User: The target is a TerB family tellurite resistance protein from a Saprospirales bacterium: MKDNLSFDEFICITLLYAANANEEFTPKEKATIIKSVSITTYEKIYAIFDKMSDFEALETIMAYKGIHYPTSDRKQEVLDKIESIFKVDNAYDIVEKEIFHFLEKLL

The starting nanobody is: QVQLVETGGGLVQPGGSLRLSCTASGFPAGRPLITWYRQAPGKQRELVAVINIITGDTNYTDSVRGRFTISRDNTKNMVYLQMNSLKPEDTAVYYCNVYGLSSWGQGTQVTVSS

Computed backbone of the complex, before any changes:
């Protein structure tokens, strides 16, 4: 990423990374992300995310985490949103649990 | 771009053991979850186990709990599935995959029968 991301933009890229780690990116997941940030933020960030490699997305998450949530409350807010993406279609399988666990350690 | 090759399948008696190998030219840095799936004849492909090759964390479906162990050798770009106490219901083609990529190999046949 070339510029500063707002907290909502950071949330959006983190949720897109988490959702894209699933085999399918569903309309329900998209709607959940939009509800979490806004349609304007979603459209801006999706255009950037769609051109990123998986590694670039992960690097972006790691680079911005310390900027936006030095407190456990802000970290928990991000984790709750990630978990809600995985629960939206009642699939929350062992792979999604390991994605959540990985991001929990990273954030 | 990742090429995955499964090996180590074979015919074993119930209670036996096999070790499957998943070899890669290189695992993608941004997708650390490597999975084993299996597909029995006439059934849908099902999850078996997952490993995070960065952290070493693992998870398993209930049907293999306590019998199968997924592990890694990052120096060789290999992931393993150690299968102990094998049962006839474990008979399937076993596939490894990088989660989030849709590139499936040929798999390796495991047959458990007396």
């Amino acid at each position: 990423m070339k510029d500063n991301l707002s907290f909502d933009e950071f949330i959006c890229i983190t949720l897109l990374y988490a959702a894209n780690a699933n085999e399918e990116f569903t309309p329900k997941e998209k709607a959940t992300i939009i509800k979490s940030v806004s349609i304007t933020t979603y459209e801006k960030i999706y255009a950037i995310f769609d051109k990123m490699s998986d590694f670039e997305a992960l690097e972006t998450i790691m680079a911005y985490k310390g900027i936006h949530y030095p407190t456990s409350d802000r970290k928990q807010e991000v984790l709750d949103k990630i978990e809600s993406i995985f629960k939206v279609d009642n699939a929350y399988d062992i792979v999604e649990k390991e994605i959540f666990h990985f991001l929990e350690k990273l954030l | 771009q990742v090429q995955l090759v499964e090996t180590g399948g074979g015919l074993v008696q119930p209670g036996g053991s096999l070790r499957l190998s998943c070899t890669a030219s290189g695992f993608p840095a941004g997708r650390p979850l490597i999975t084993w799936y299996r597909q029995a004849p006439g059934k849908q492909r099902e999850l078996v186990a997952v490993i995070n090759i960065i952290t070493g964390d693992t998870n398993y479906t209930d049907s293999v709990r306590g019998r199968f162990t997924i592990s890694r050798d990052n120096t060789k770009n290999m992931v393993y599935l150690q299968m102990n106490s094998l049962k006839p219901e474990d008979t399937a083609v076993y596939y490894c995959n990088v989660y989030g990529l849709s590139s499936w190999g040929q798999g390796t046949q495991v047959t458990v029968s007396s």

How does it sit on the target?

Advisor: Every structure and binding outcome here comes from computation rather than experiment. Numbering is sequential along each chain, not an antibody scheme.

The nanobody covers a mostly helical surface. In CDR1, A29, G30 and R31 meet target F55, Y17 and D54 respectively, while P32 and L33 rest against target F102, E98 and I99. CDR2 lies along the target helix running from I94 to K105. Framework L47 touches target D93 and V95, and Y99 in CDR3 leans on target V95 and I99.

User: What does G30F do in CDR1?

Advisor: Predicted binding is greatly reduced from the starting design. The glycine's backbone hydrogen-bonds to target Y17, whereas with phenylalanine the nanobody cannot be placed reliably. The ring may be too bulky here.

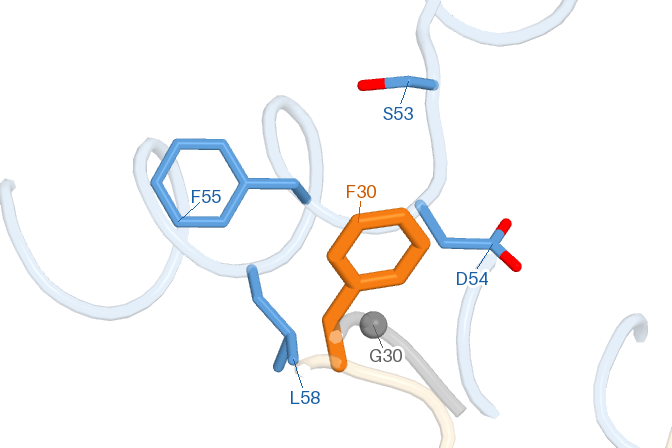
G30F is shown near target D54, F55 and L58, with the old residue gray, the new one orange and the target's residues blue. In every panel, a dashed line is a polar contact in that particular model; the text counts only contacts that most of the models share.

User: And G100D in CDR3?

Advisor: The modelled interaction gets much weaker. G100 has no lasting contact with the target and the variant has no dependable placement, so contacts do not explain the loss.

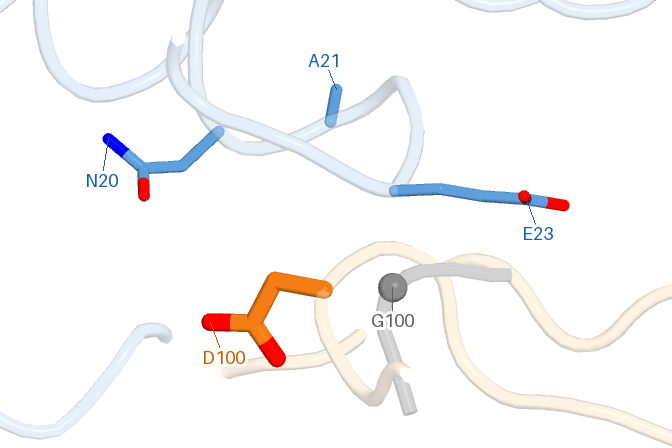
G100D is shown with target N20, A21 and E23.

User: What about its neighbor, with L101R?

Advisor: Predicted binding is improved, and this variant becomes the running best. The leucine has no steady partner, but arginine forms salt bridges with target E23 and D54. Its long, positive side chain appears to suit this acidic patch. Binder R31 also gains packing and a hydrogen bond at target Y17, and binder T35 now meets target V95.

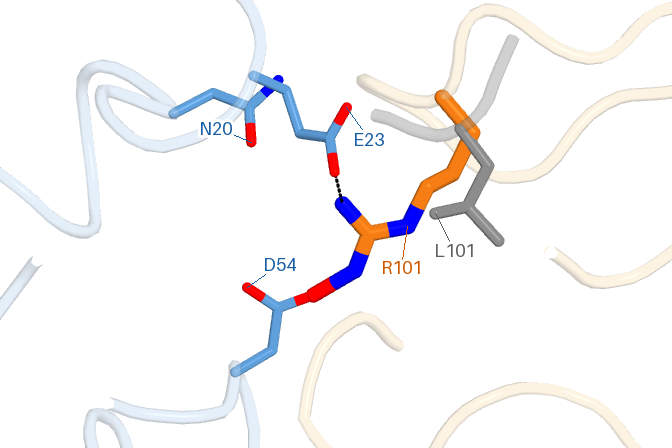
L101R is shown with target N20, E23 and D54.

User: With L101R carried forward, how does R31T in CDR1 fare?

Advisor: It comes out far behind in the prediction. R31 packs against target Y17, N20 and D54, hydrogen-bonds to N20 and the Y17 backbone, and forms a salt bridge with D54. Threonine, short and uncharged, probably cannot sustain that network, and no reliable arrangement emerges.

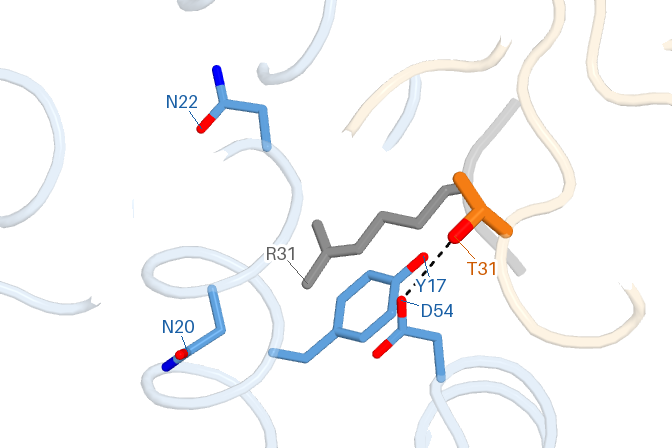
R31T appears among target Y17, N20, N22 and D54.

User: What happens with D57Y in CDR2?

Advisor: It is predicted to weaken binding sharply. D57 sits near the like-charged target E98, but it packs against and hydrogen-bonds to target H101 and forms a salt bridge with target K105. Tyrosine offers only packing and a hydrogen bond to K105, and binder N59 loses its hydrogen bond to target E98. Those losses seem to outweigh any relief from repulsion.

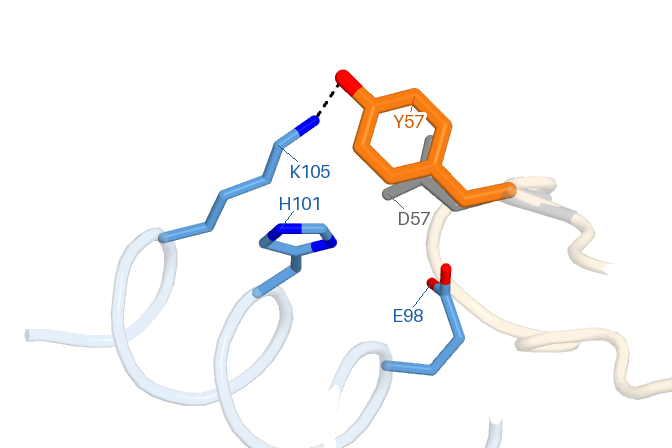
D57Y is shown beside target E98, H101 and K105.

User: And D57I?

Advisor: The modelled interaction again gets much weaker, this time without a trustworthy placement. Isoleucine's side chain can neither hydrogen-bond to target H101 nor pair with target K105, which suggests those polar contacts matter.

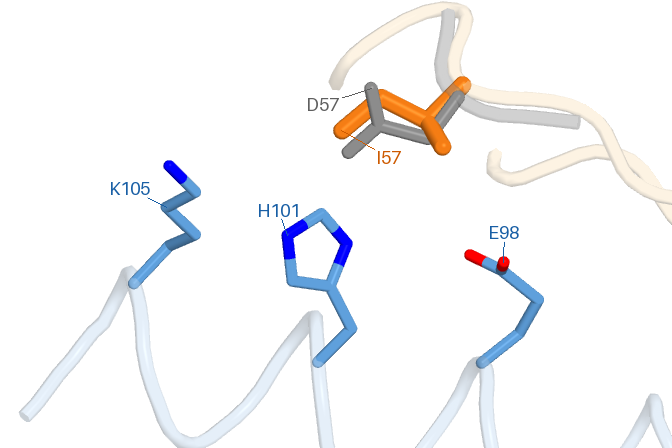
D57I is shown beside target E98, H101 and K105.

User: What does N52D do, also in CDR2?

Advisor: It is predicted to destabilize the complex severely. N52 only grazes target F102, yet aspartate leaves the binding arrangement uncertain. That faint contact does not account for so large an effect.

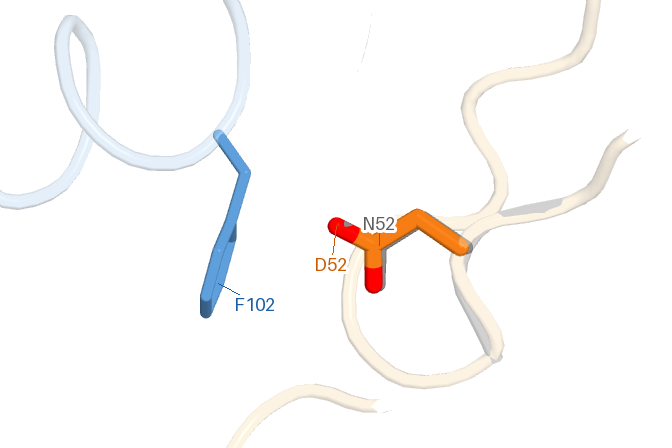
N52D, overlaid on the earlier design's pose, is shown near target F102.

User: How about G30Q in CDR1?

Advisor: The variant falls far behind the running best in the prediction. It has no clear placement, so the glycine's backbone bond to target Y17 cannot be counted on. A flexible polar side chain seems as unwelcome as a ring.

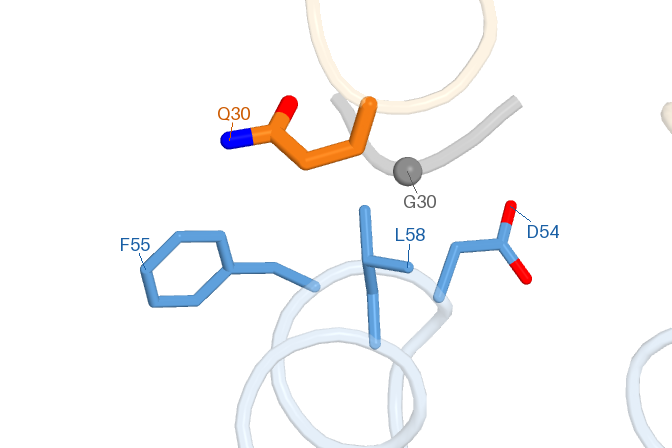
G30Q appears with target D54, F55 and L58.

User: And P32I in the same loop?

Advisor: Predicted binding is greatly reduced. Proline rests against target F102, while the isoleucine variant finds no convincing fit. Hydrophobic character alone is apparently not enough.

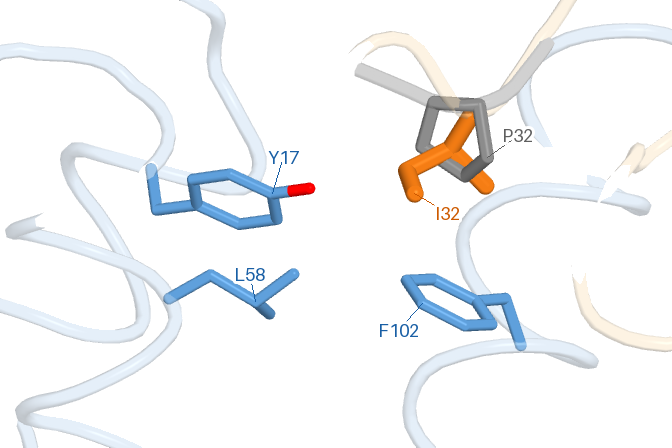
P32I, overlaid on the earlier design's pose, appears with target Y17, L58 and F102.

User: What does R31M give?

Advisor: The modelled interaction gets weaker. Methionine still packs against target Y17 and D54, but arginine's hydrogen bonds and salt bridge are gone. Elsewhere, binder L47 gains contact with target I94, and binder Y99 loses contact with target I99. A long neutral chain seems to do only part of arginine's job.

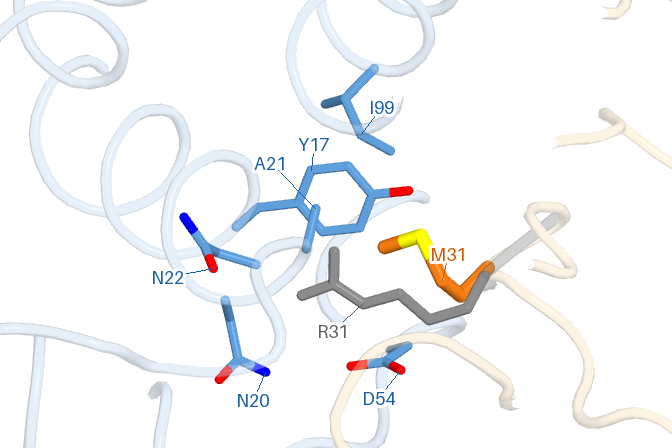
R31M is shown with target residues including Y17, N20, D54 and I99.

User: What about A29T in CDR1?

Advisor: Predicted binding is essentially unchanged, so the running best keeps alanine. Alanine packs against target F55, while threonine just brushes target F55 and L58. Binder L47 also picks up target I94, with no evident net benefit.

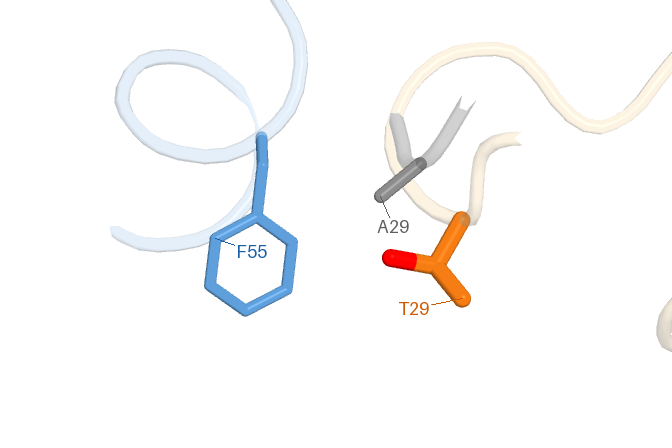
A29T is shown next to target F55.

User: How does G30N fare?

Advisor: It is predicted to weaken binding greatly. The arrangement that bonds G30's backbone to target Y17 gives way to an uncertain one. Asparagine can often adopt backbone angles typical of glycine, so lack of room may be part of the problem.

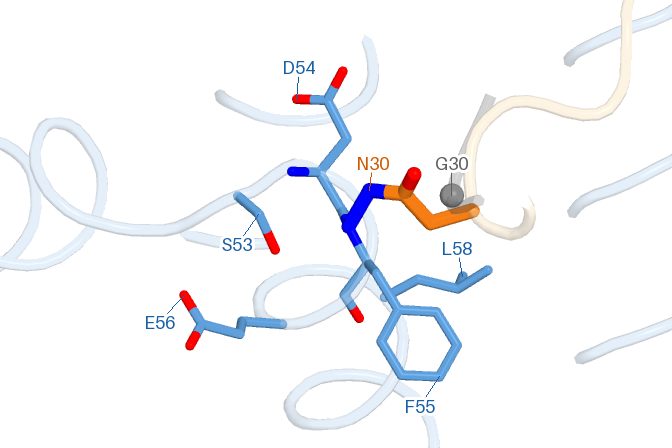
G30N appears with target residues including D54, F55 and L58.

User: And R31V?

Advisor: It comes out far behind in the prediction, with no reliable placement. Like threonine, valine is short and branched, and probably cannot replace arginine's contacts with target Y17, N20 and D54.

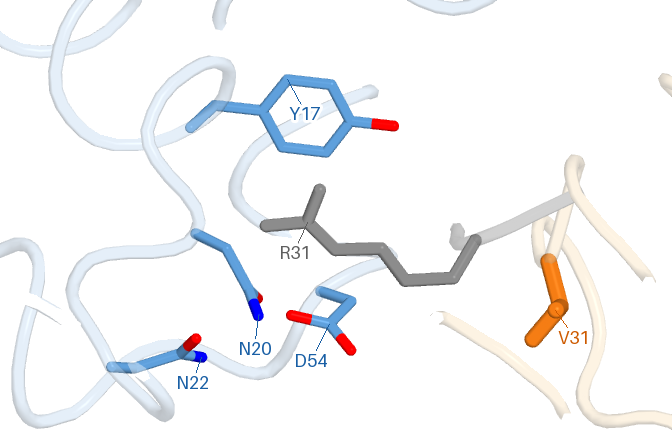
R31V, overlaid on the earlier design's pose, appears among target Y17, N20, N22 and D54.

User: What does G30Y do?

Advisor: It is predicted to destabilize the complex markedly. No dependable contacts replace the glycine's backbone bond to target Y17. Aromatic and amide side chains alike fare badly, suggesting that the loop needs glycine's small size or backbone freedom.

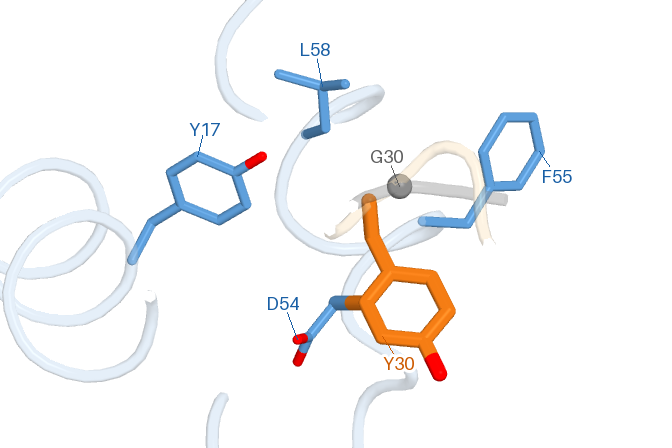
G30Y is shown with target Y17, D54, F55 and L58.

User: What about R101M in CDR3?

Advisor: Predicted binding is reduced, and arginine stays. Its salt bridges to target E23 and D54 give way to glancing contact with target N20 and E23. Since both leucine and methionine trail arginine, positive charge is the likely advantage.

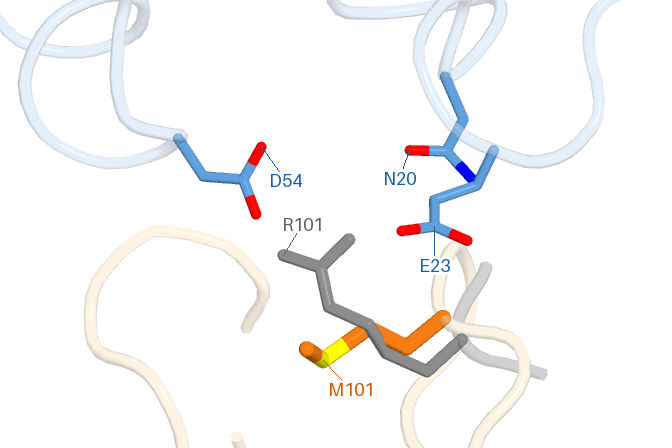
R101M is shown with target N20, E23 and D54.

User: And P32G in CDR1?

Advisor: The modelled interaction gets far weaker. Glycine removes the ring that lies against target F102, and the nanobody's position becomes uncertain. Taken with P32I, this suggests proline both supplies contact and holds the loop in shape.

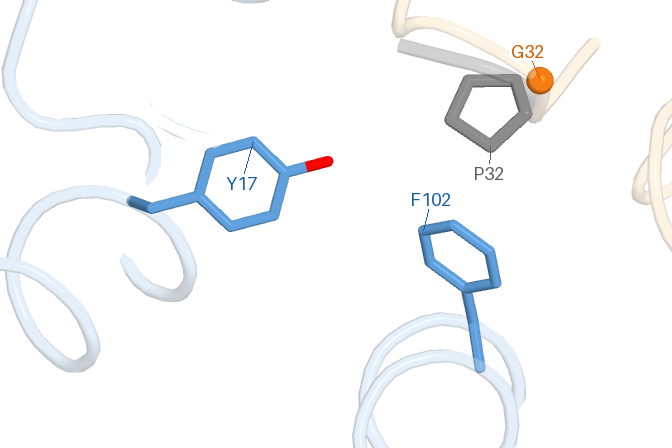
P32G, overlaid on the earlier design's pose, appears with target Y17 and F102.

User: How does Y99R in CDR3 fare?

Advisor: It is predicted to strengthen binding greatly, making Y99R+L101R the running best. Tyrosine packs against target V95 and I99. Arginine keeps the V95 contact, packs against and hydrogen-bonds to target N22, and forms a salt bridge with target D93. Its hydrocarbon stem probably preserves packing while its charged tip reaches polar partners that tyrosine leaves unused.

Binder L47 also gains target I94, and binder R101 hydrogen-bonds to the backbone of target N20. The gain comes despite binder V50 losing contact with target V95 and binder D57 losing its hydrogen bond to target H101.

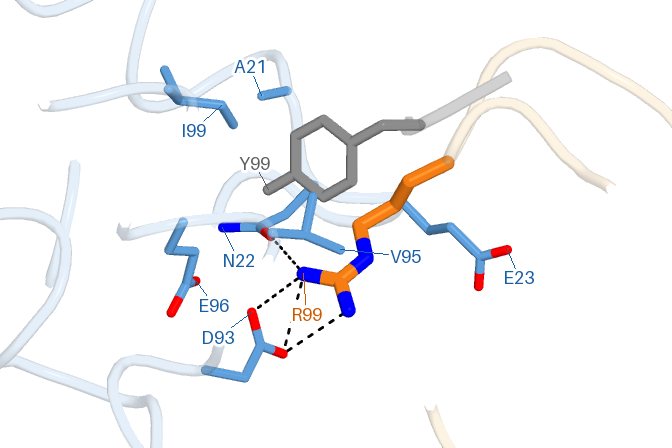
Y99R is shown with target residues including N22, D93, V95 and I99.

User: On that background, what does A29Y do?

Advisor: It comes out about level in the prediction and is not kept. Alanine's packing against target F55 becomes a light touch on target F55 and L58, as with threonine. The position seems tolerant, though neither change helps.

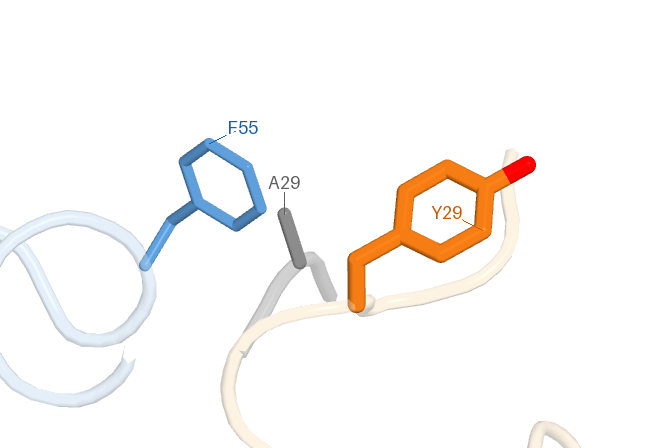
A29Y is shown next to target F55.

User: And R31K?

Advisor: Predicted binding is sharply reduced. Lysine retains the packing and salt bridge with target D54, but loses arginine's hydrogen bond to the target Y17 backbone and its packing against target Y17 and A21. Binder R101 also loses its bond to the target N20 backbone, although binder V50 regains target V95. Charge alone appears insufficient without arginine's flat, hydrogen-bonding tip.

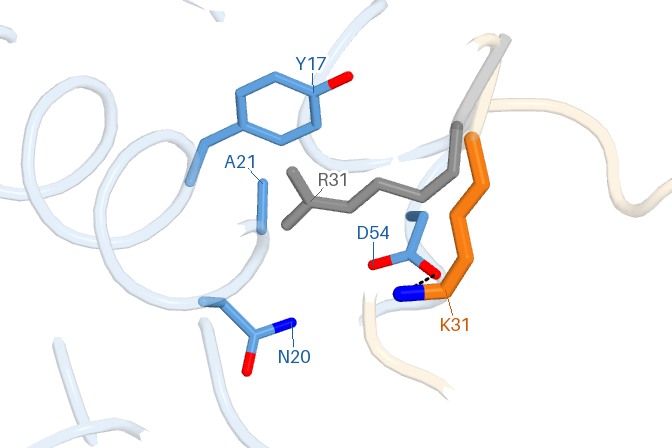
R31K appears among target Y17, N20, A21 and D54.

User: Which design is best overall?

Advisor: Y99R+L101R comes out far ahead of the start in the prediction, with a confidently modelled interface. Its sequence is: QVQLVETGGGLVQPGGSLRLSCTASGFPAGRPLITWYRQAPGKQRELVAVINIITGDTNYTDSVRGRFTISRDNTKNMVYLQMNSLKPEDTAVYYCNVRGRSSWGQGTQVTVSS

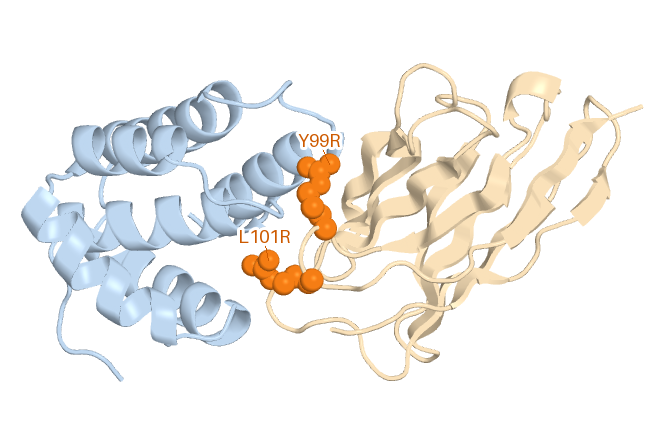
The whole final complex shows the target in pale blue and the binder in pale orange, with the Y99R+L101R side chains as orange spheres.

User: What does this target want from a binder?

Advisor: The predictions favor arginine at binder positions 31, 99 and 101, where it combines reach, positive charge and hydrogen bonding. In the final model, R31 and R101 pair with target D54 and bond to the target backbone at Y17 and N20 respectively, while R99 engages target D93 and N22.

They also favor keeping G30 and P32, which probably shape CDR1, along with neutral N52 and acidic D57, the latter opposite target K105. Binder L33, T35, L47, V50, T55 and N59 supply further contacts between target D93 and F102, though no variant tests them. Binder position 29 accepts alanine, threonine or tyrosine.

The predictions argue against adding a side chain at binder position 30, replacing P32, putting aspartate at 52 or swapping D57 for a bulky neutral residue. At 31, short branched residues do poorly, and neither methionine's length nor lysine's charge stands in for arginine.